Student: The target is a death domain-containing protein from Amphimedon queenslandica: MAATHSNGSELTIQDLALVETVLKEAMFGPVSWEQLGLALGIYITTLNVIEKEKGDSTDYLRKTLQQWLNKVDKVKDTRWPTLIKAVRSTGDNAAADRMPNAIKKHRKGIRIYIDRICQKNE

The starting binder is a nanobody: QVQLQESGGGLVQAGGSLRLSCAASGNTYLFVNVGWYRQAPGKEREFVAAILFSGIILYADSVKGRFTISRDNAKNTVYLQMNSLKPEDTAVYYCASDFERYWGQGTQVTVSS

In silico complex, binder last:
């Protein structure tokens, strides 16, 4: 049984749930979804379409992250440092400061899980 | 909290196929690092397959090449395609999310010879 994950790889749409979890654990406020989208390179016209959909700020944040992970508009990359920098640019320095530890925790959890499953797989 | 519901189990002859589904509702951001497990009567629960974030996929050696795990993010659903089924695959199949934190109720798979 083998698993591989490159730490230098860009995040993809498959990582949406992880990105949401990291932001929630970092206590990033979903109300800043539009400011985050702009900082990530998403056009205001794209964000205006999202705002017209049914939902609340959490739904809008999820949809904004989907656009980022799909690299729409002026999005240049989908790497963790880029997201942290964008969170900081919304003025939420505390959330940005908490993100590296949240990311590290999840990476450690995956390693622990894989090790345990591979050892128990007789 | 996230709620998981398995479906797709049933009775099938050896050599046949089934597709199991694990659908999530509630706080679906918790529907990450999803695994399938199975438990036959009188045996310990065992790992079958997992789909982790960043596309990491794991299979138990006993199912490798016969089972395929996949995910549909739009439907918040994870699938287990089970081909070339054997009587030894008979078990209750469970899905779990966030590694093994949240569990479904299970679905029975019975493979007759």
């Amino acid at each position: 049984m083998a698993a591989t994950h490159s730490n230098g790889s860009e995040l993809t749409i498959q990582d949406l749930a992880l990105v949401e979890t990291v932001l929630k654990e970092a206590m990033f406020g979903p109300v800043s979804w539009e400011q985050l989208g702009l900082a990530l390179g998403i056009y205001i016209t794209t964000l205006n379409v999202i705002e017209k959909e049914k939902g609340d700020s959490t739904d809008y944040l999820r949809k904004t992250l989907q656009q980022w992970l799909n690299k729409v508009d002026k999005v240049k990359d989908t790497r963790w440092p880029t997201l942290i920098k964008a969170v900081r640019s919304t003025g939420d320095n505390a959330a940005a400061d908490r993100m590296p530890n949240a990311i590290k925790k999840h990476r450690k959890g995956i390693r622990i899980y894989i090790d345990r499953i591979c050892q128990k797989n007789e | 909290q996230v709620q998981l519901q398995e479906s797709g189990g049933g009775l099938v002859q050896a050599g046949g196929s089934l597709r199991l589904s694990c659908a999530a509702s509630g706080n679906t951001y918790l529907f990450v690092n999803v695994g399938w497990y199975r438990q036959a009567p009188g045996k310990e629960r065992e790992f079958v397959a997992a789909i982790l974030f960043s596309g990491i996929i794991l299979y138990a050696d006993s199912v490798k090449g016969r089972f395929t795990i996949s995910r549909d993010n739009a439907k918040n659903t994870v699938y287990l395609q089970m081909n070339s089924l054997k009587p030894e695959d008979t078990a209750v199949y469970y899905c779990a999310s966030d590694f093994e934190r949240y569990w479904g109720q299970g679905t029975q798979v019975t493979v007759s010879s």

Tutor: All structures and binding outcomes here are computed predictions, not laboratory measurements.

Student: Numbering straight along each chain, the first variant is F31Y+I57T. The binder's F31 in CDR1 has no steady target contact, and its I57 in CDR2 only grazes target A2. What happens?

Tutor: The modelled interaction gets much weaker, and the binder cannot be placed reliably. Such sparse contacts don't explain the loss, and either replacement could be responsible. The starting design remains the parent.

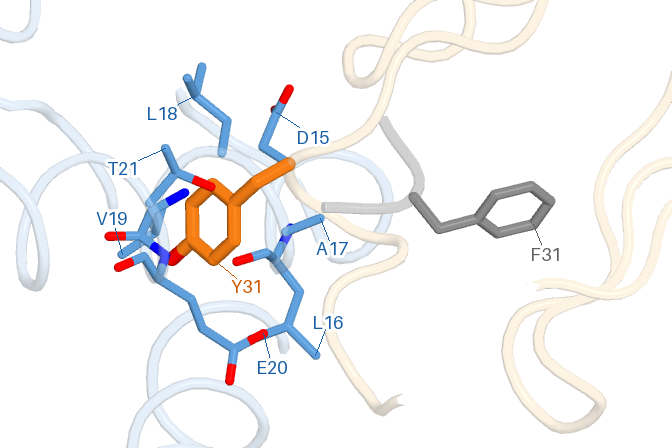
F31Y laid onto the parent's pose near target L18 and T21, with the old side chain gray, the new one orange and target residues blue. Only one of the repeated predictions is pictured each time, with dashes for its possible hydrogen bonds; some don't hold up in repeat predictions, and the text doesn't count them.

Student: What about F53V+L58F, both in CDR2? F53 rests against target L18, H106 and I110, and L58 against target A3 and Y113.

Tutor: This variant is a poorer predicted binder, with no dependable pose. Valine may fit badly, or phenylalanine may crowd target Y113, but the pair doesn't separate those possibilities.

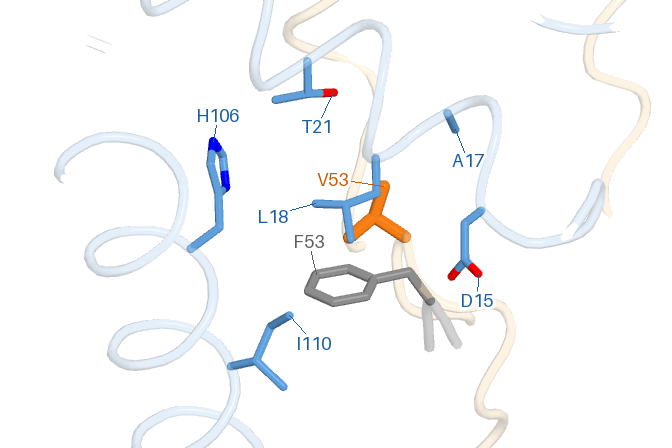
F53V beside target L18, H106 and I110.

Student: How does V32L fare? V32, in CDR1, just brushes target A17.

Tutor: Predicted binding is about the same, so the parent stays. Leucine reaches target A17 and L18, and the binder gains contacts with target I110 and R107 while losing those with M1 and A3. The gains and losses may cancel.

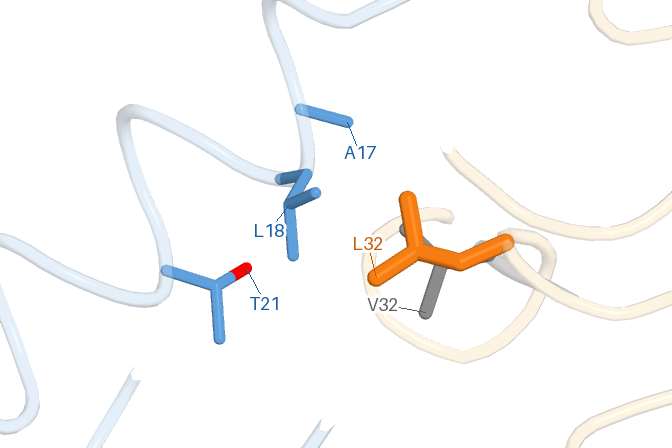
V32L with target A17, L18 and T21.

Student: In CDR3, F99 lies against target G109, I110 and Y113, and E100 forms a salt bridge with target R116. What does F99K+E100Q do?

Tutor: It is predicted to diminish binding sharply, and no trustworthy pose emerges. Lysine brings a charge to a largely nonpolar patch, and neutral glutamine cannot form a salt bridge. Either could account for the loss.

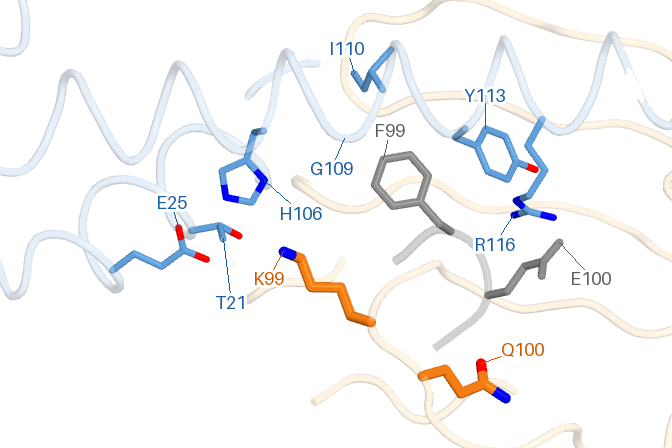
F99K+E100Q laid onto the parent's pose near target I110, Y113 and R116.

Student: And G55N? This CDR2 glycine has no consistent contact with the target.

Tutor: It comes out ahead in the prediction and becomes the parent. Asparagine meets target Q14, although contacts with target M1 and A3 drop away. A small polar side chain plausibly suits that glutamine, which glycine had nothing to reach with.

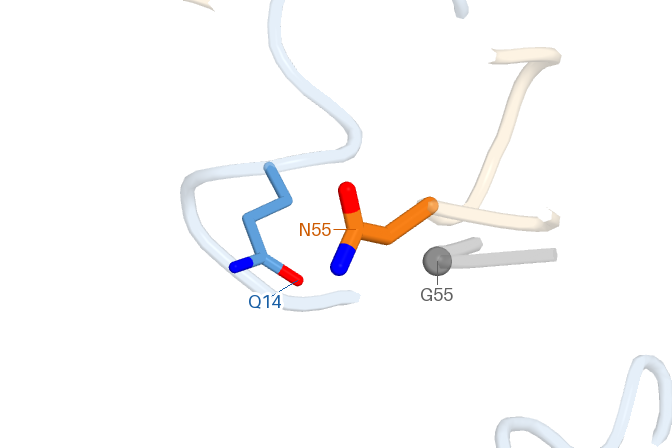
G55N next to target Q14.

Student: What does V32L do on this parent, where V32 lightly touches target A17 and T21?

Tutor: The prediction hardly moves, and the parent is unchanged. Leucine sits against target A17, L18 and T21. Among other shifts, binder Y29 trades its backbone hydrogen bond to target T21 for packing with T21 and E20, so this again looks like an even exchange.

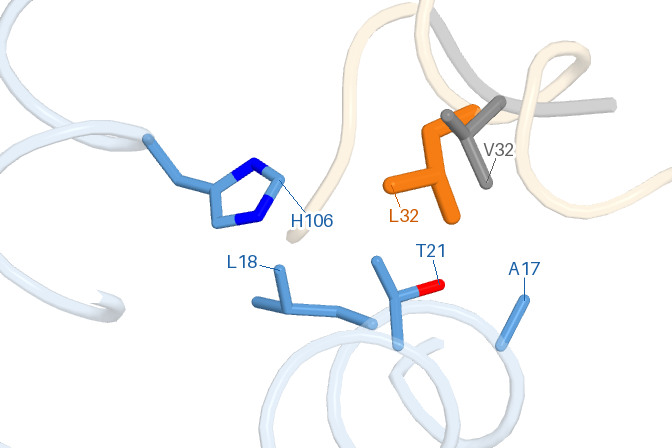
V32L among target A17, L18, T21 and H106.

Student: Now take V32L+F53A. V32 skims target A17 and T21, while F53 touches target A17, L18, H106 and I110.

Tutor: The modelled interaction gets stronger, and both replacements carry forward. L32 covers target A17, L18 and T21, A53 touches only target L18, and contacts with target M1 and A3 return. Since V32L alone is neutral on the same parent, F53A makes the difference, at least alongside leucine. Removing the ring may let the loops settle more comfortably.

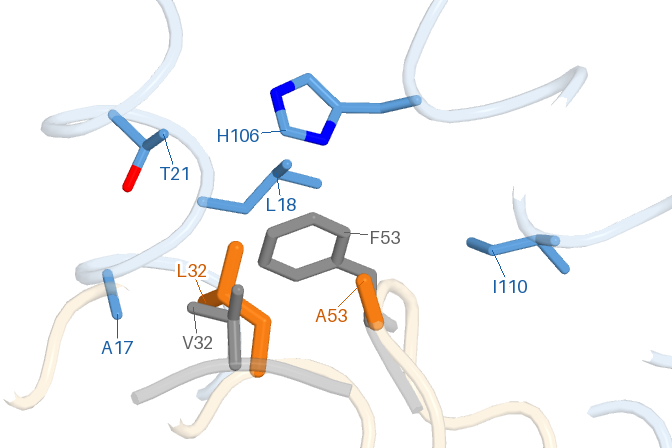
V32L+F53A facing target A17, L18, T21, H106 and I110.

Student: What comes of L52R+Y59L in CDR2? L52 presses on target Y113 and I114, and Y59 has only faint contact with target M1 and A2.

Tutor: The variant falls far behind in the prediction, and its placement is uncertain. A long, charged arginine seems ill suited to that hydrophobic helix face, though Y59L may contribute.

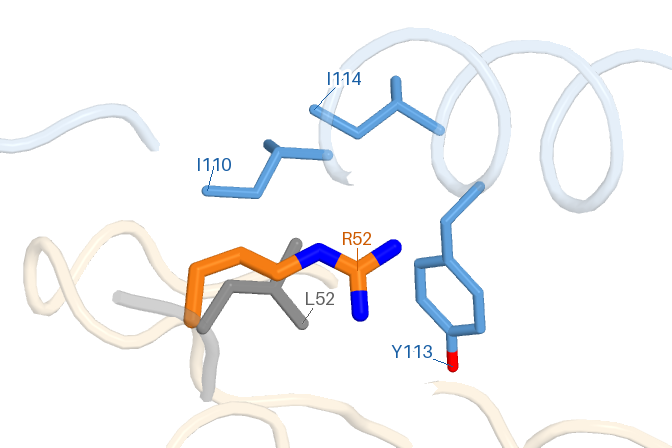
L52R laid onto the parent's pose by target I110, Y113 and I114.

Student: How about I56V+Y59Q? I56, also in CDR2, leans on target H5 and I110, while Y59 grazes target M1 and A2.

Tutor: It is predicted to weaken binding greatly. The pose shifts, V56 has no steady contact, Q59 just brushes target I117, and framework residue Y37 loses its hydrogen bond to target Y113. Valine may be too short to span the gap that isoleucine fills, but the glutamine could also be responsible.

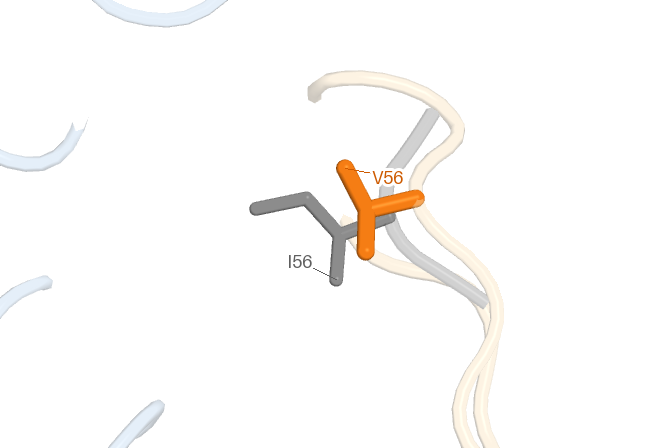
I56V with the old binder laid onto the new pose, where no target residue is close enough to be drawn.

Student: S54 in CDR2 makes a backbone hydrogen bond to target D15. What happens with S54F?

Tutor: That is predicted to boost binding, giving a new parent. The ring nestles among target L18, I103, H106, R107 and I110. It appears to fill a largely hydrophobic pocket beyond serine's reach, which seems worth more than the hydrogen bond it replaces.

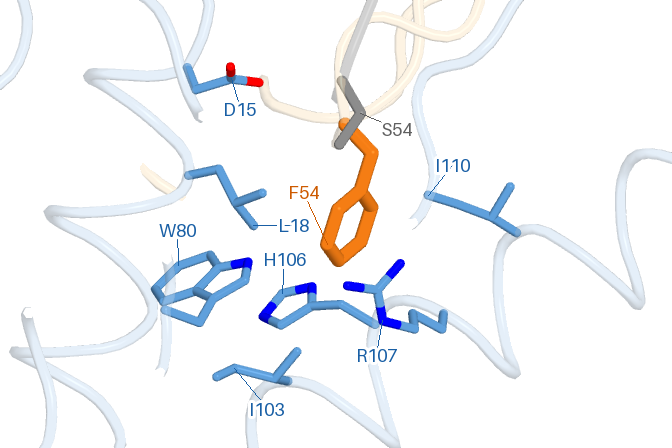
S54F with target D15, L18, I103, H106, R107 and I110.

Student: What about Y29I in CDR1? The tyrosine lies along target T21 and K24.

Tutor: Predicted binding holds level, and the parent keeps its tyrosine. Isoleucine retains the contact with target T21 but not K24, suggesting that the latter adds little.

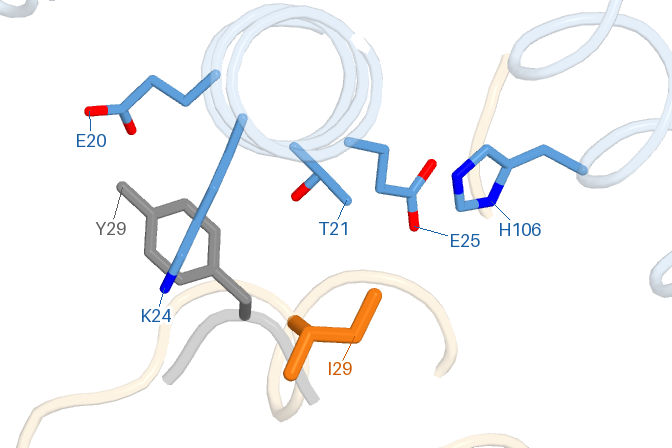
Y29I near target T21 and K24.

Student: And Y59K? In this parent, Y59 shares a backbone-to-backbone hydrogen bond with target A2.

Tutor: The modelled interaction is essentially unchanged, and the replacement is not kept. Lysine makes the same bond, probably because a main-chain pairing depends little on the side chain.

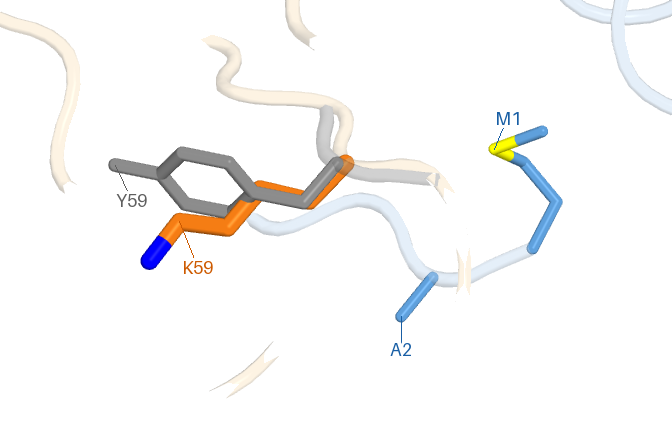
Y59K alongside target M1 and A2.

Student: What does A53F do? The alanine touches target L18.

Tutor: It makes a far poorer predicted binder. The ring reaches target L18, H106 and I110, but binder L32 loses its contact with L18. Binder F54 already uses those same target residues, so crowding is a likely cause. Touching more of the target need not mean fitting it better.

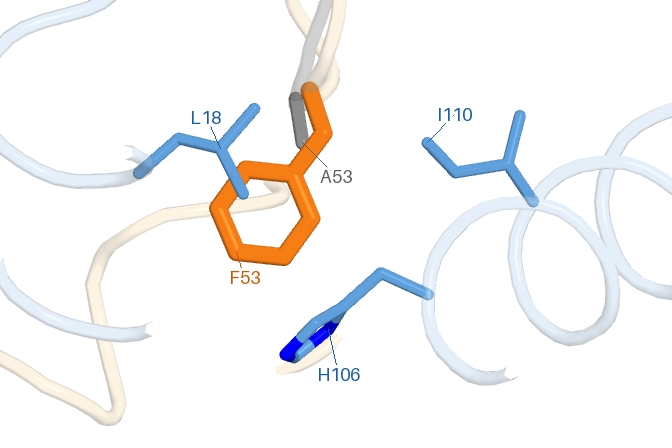
A53F against target L18, H106 and I110.

Student: Consider F54W+Y59V. F54 sits among target L18, I103, H106, R107 and I110, and Y59 pairs its backbone with target A2.

Tutor: Together they are predicted to strengthen binding, and this becomes the parent. W54 keeps the ring's contacts and also reaches target W80, V59 preserves the backbone bond, and binder N55 now hydrogen-bonds to target Q14. Fuller occupation of the pocket is a plausible reason, though neither replacement is isolated.

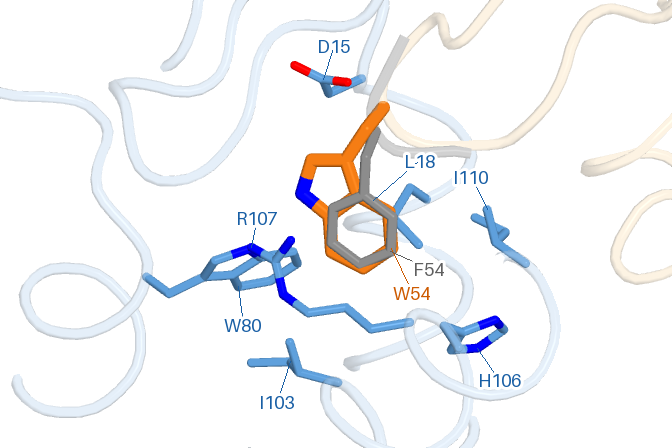
F54W with target L18, W80, I103, H106, R107 and I110.

Student: How does L52I fare? The leucine rests on target I110, Y113 and I114.

Tutor: The modelled interaction gets much weaker. Isoleucine touches the same residues, but binder I56 loses target I110. The contacts alone hardly explain so large a drop. Isoleucine branches closer to the backbone, which may disturb a tight fit.

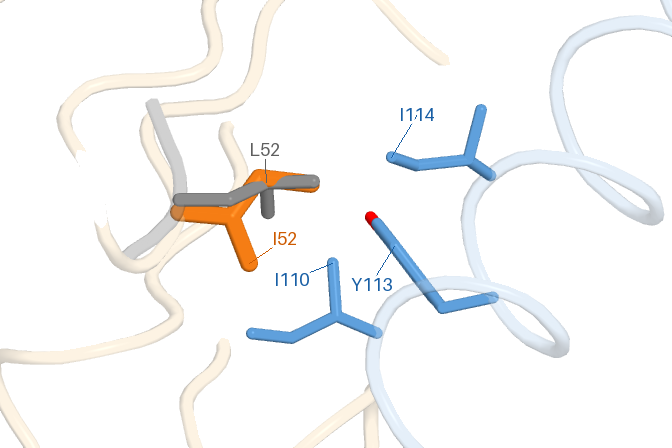
L52I facing target I110, Y113 and I114.

Student: N55 hydrogen-bonds to target Q14. What follows from N55D?

Tutor: The variant draws level in the prediction, so asparagine stays. Aspartate makes only glancing contact with target T4, S6, Q14 and D15. That particular hydrogen bond therefore seems dispensable, and either small polar residue appears to serve.

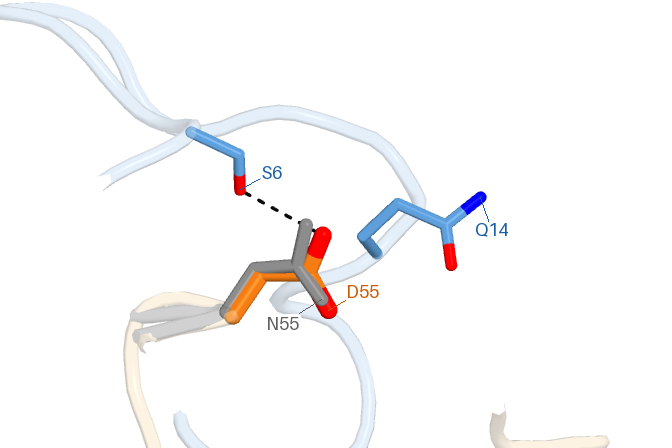
N55D near target S6 and Q14.

Student: What about L32N+L58K? L32 covers target A17, L18 and T21, and L58 meets target A3, Y113 and I114.

Tutor: Predicted binding is greatly diminished, with no reliable arrangement of the complex. Both replacements put polar groups against mostly nonpolar surfaces, where shedding water is costly, and either or both may be to blame.

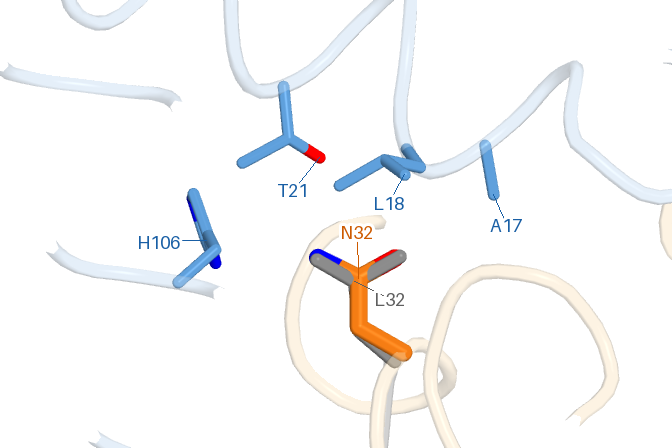
L32N laid onto the parent's pose near target A17, L18 and T21.

Student: And Y29K+L32N? Y29 touches target T21 and K24, and L32 touches target A17, L18 and T21.

Tutor: This comes out far behind in the prediction. K29 only grazes target T21. N32 contacts target A17 and hydrogen-bonds to T21 and the backbone of L18, while binder I56 loses target I110. The new bonds may not repay the lost hydrophobic packing, or the lysine may be repelled by target K24. Both variants containing L32N do badly, which casts suspicion on it without isolating it.

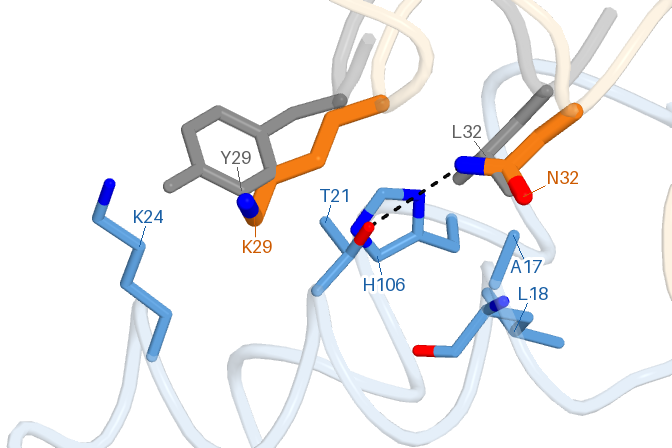
Y29K+L32N beside target A17, L18, T21 and K24.

Student: Which design is best overall?

Tutor: The one carrying V32L+F53A+S54W+G55N+Y59V. It is a far better predicted binder than the start, and its interface is modelled with confidence.

Its sequence is: QVQLQESGGGLVQAGGSLRLSCAASGNTYLFLNVGWYRQAPGKEREFVAAILAWNIILVADSVKGRFTISRDNAKNTVYLQMNSLKPEDTAVYYCASDFERYWGQGTQVTVSS

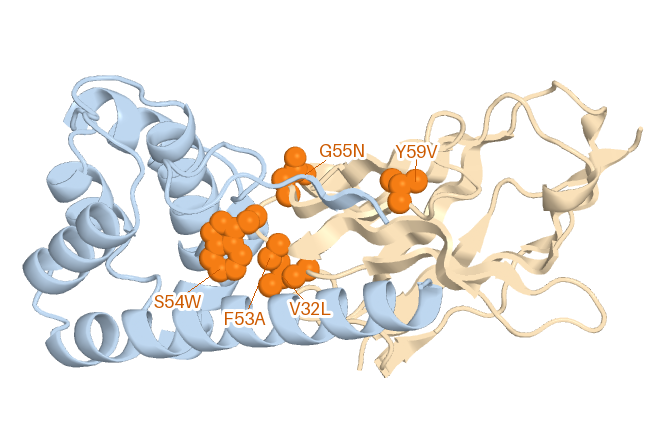
The whole final complex, with the target pale blue, the binder pale orange and side chains that differ from the start as orange spheres.

Student: So what does this target want from a binder?

Tutor: The predictions favor a large aromatic at binder position 54, filling the pocket formed by target L18, W80, I103, H106, R107 and I110, with a small alanine beside it at 53. They favor leucine specifically at 52, against target I110, Y113 and I114, and a small polar residue at 55, near target Q14.

The best design also keeps hydrophobic side chains at binder positions 32, 56, 58 and 99, and the E100 salt bridge to target R116, though the evidence that they matter comes from paired replacements. Binder Y37 hydrogen-bonds to target Y113, and the backbones of binder 57 and 59 pair with target T4 and A2. There is some freedom at 29, which accepts isoleucine, and at 59, which accepts tyrosine, lysine or valine.

The predictions argue against neighboring rings at 53 and 54, isoleucine at 52 and, less conclusively, a shorter side chain at 56 or polar and charged groups on the hydrophobic contacts.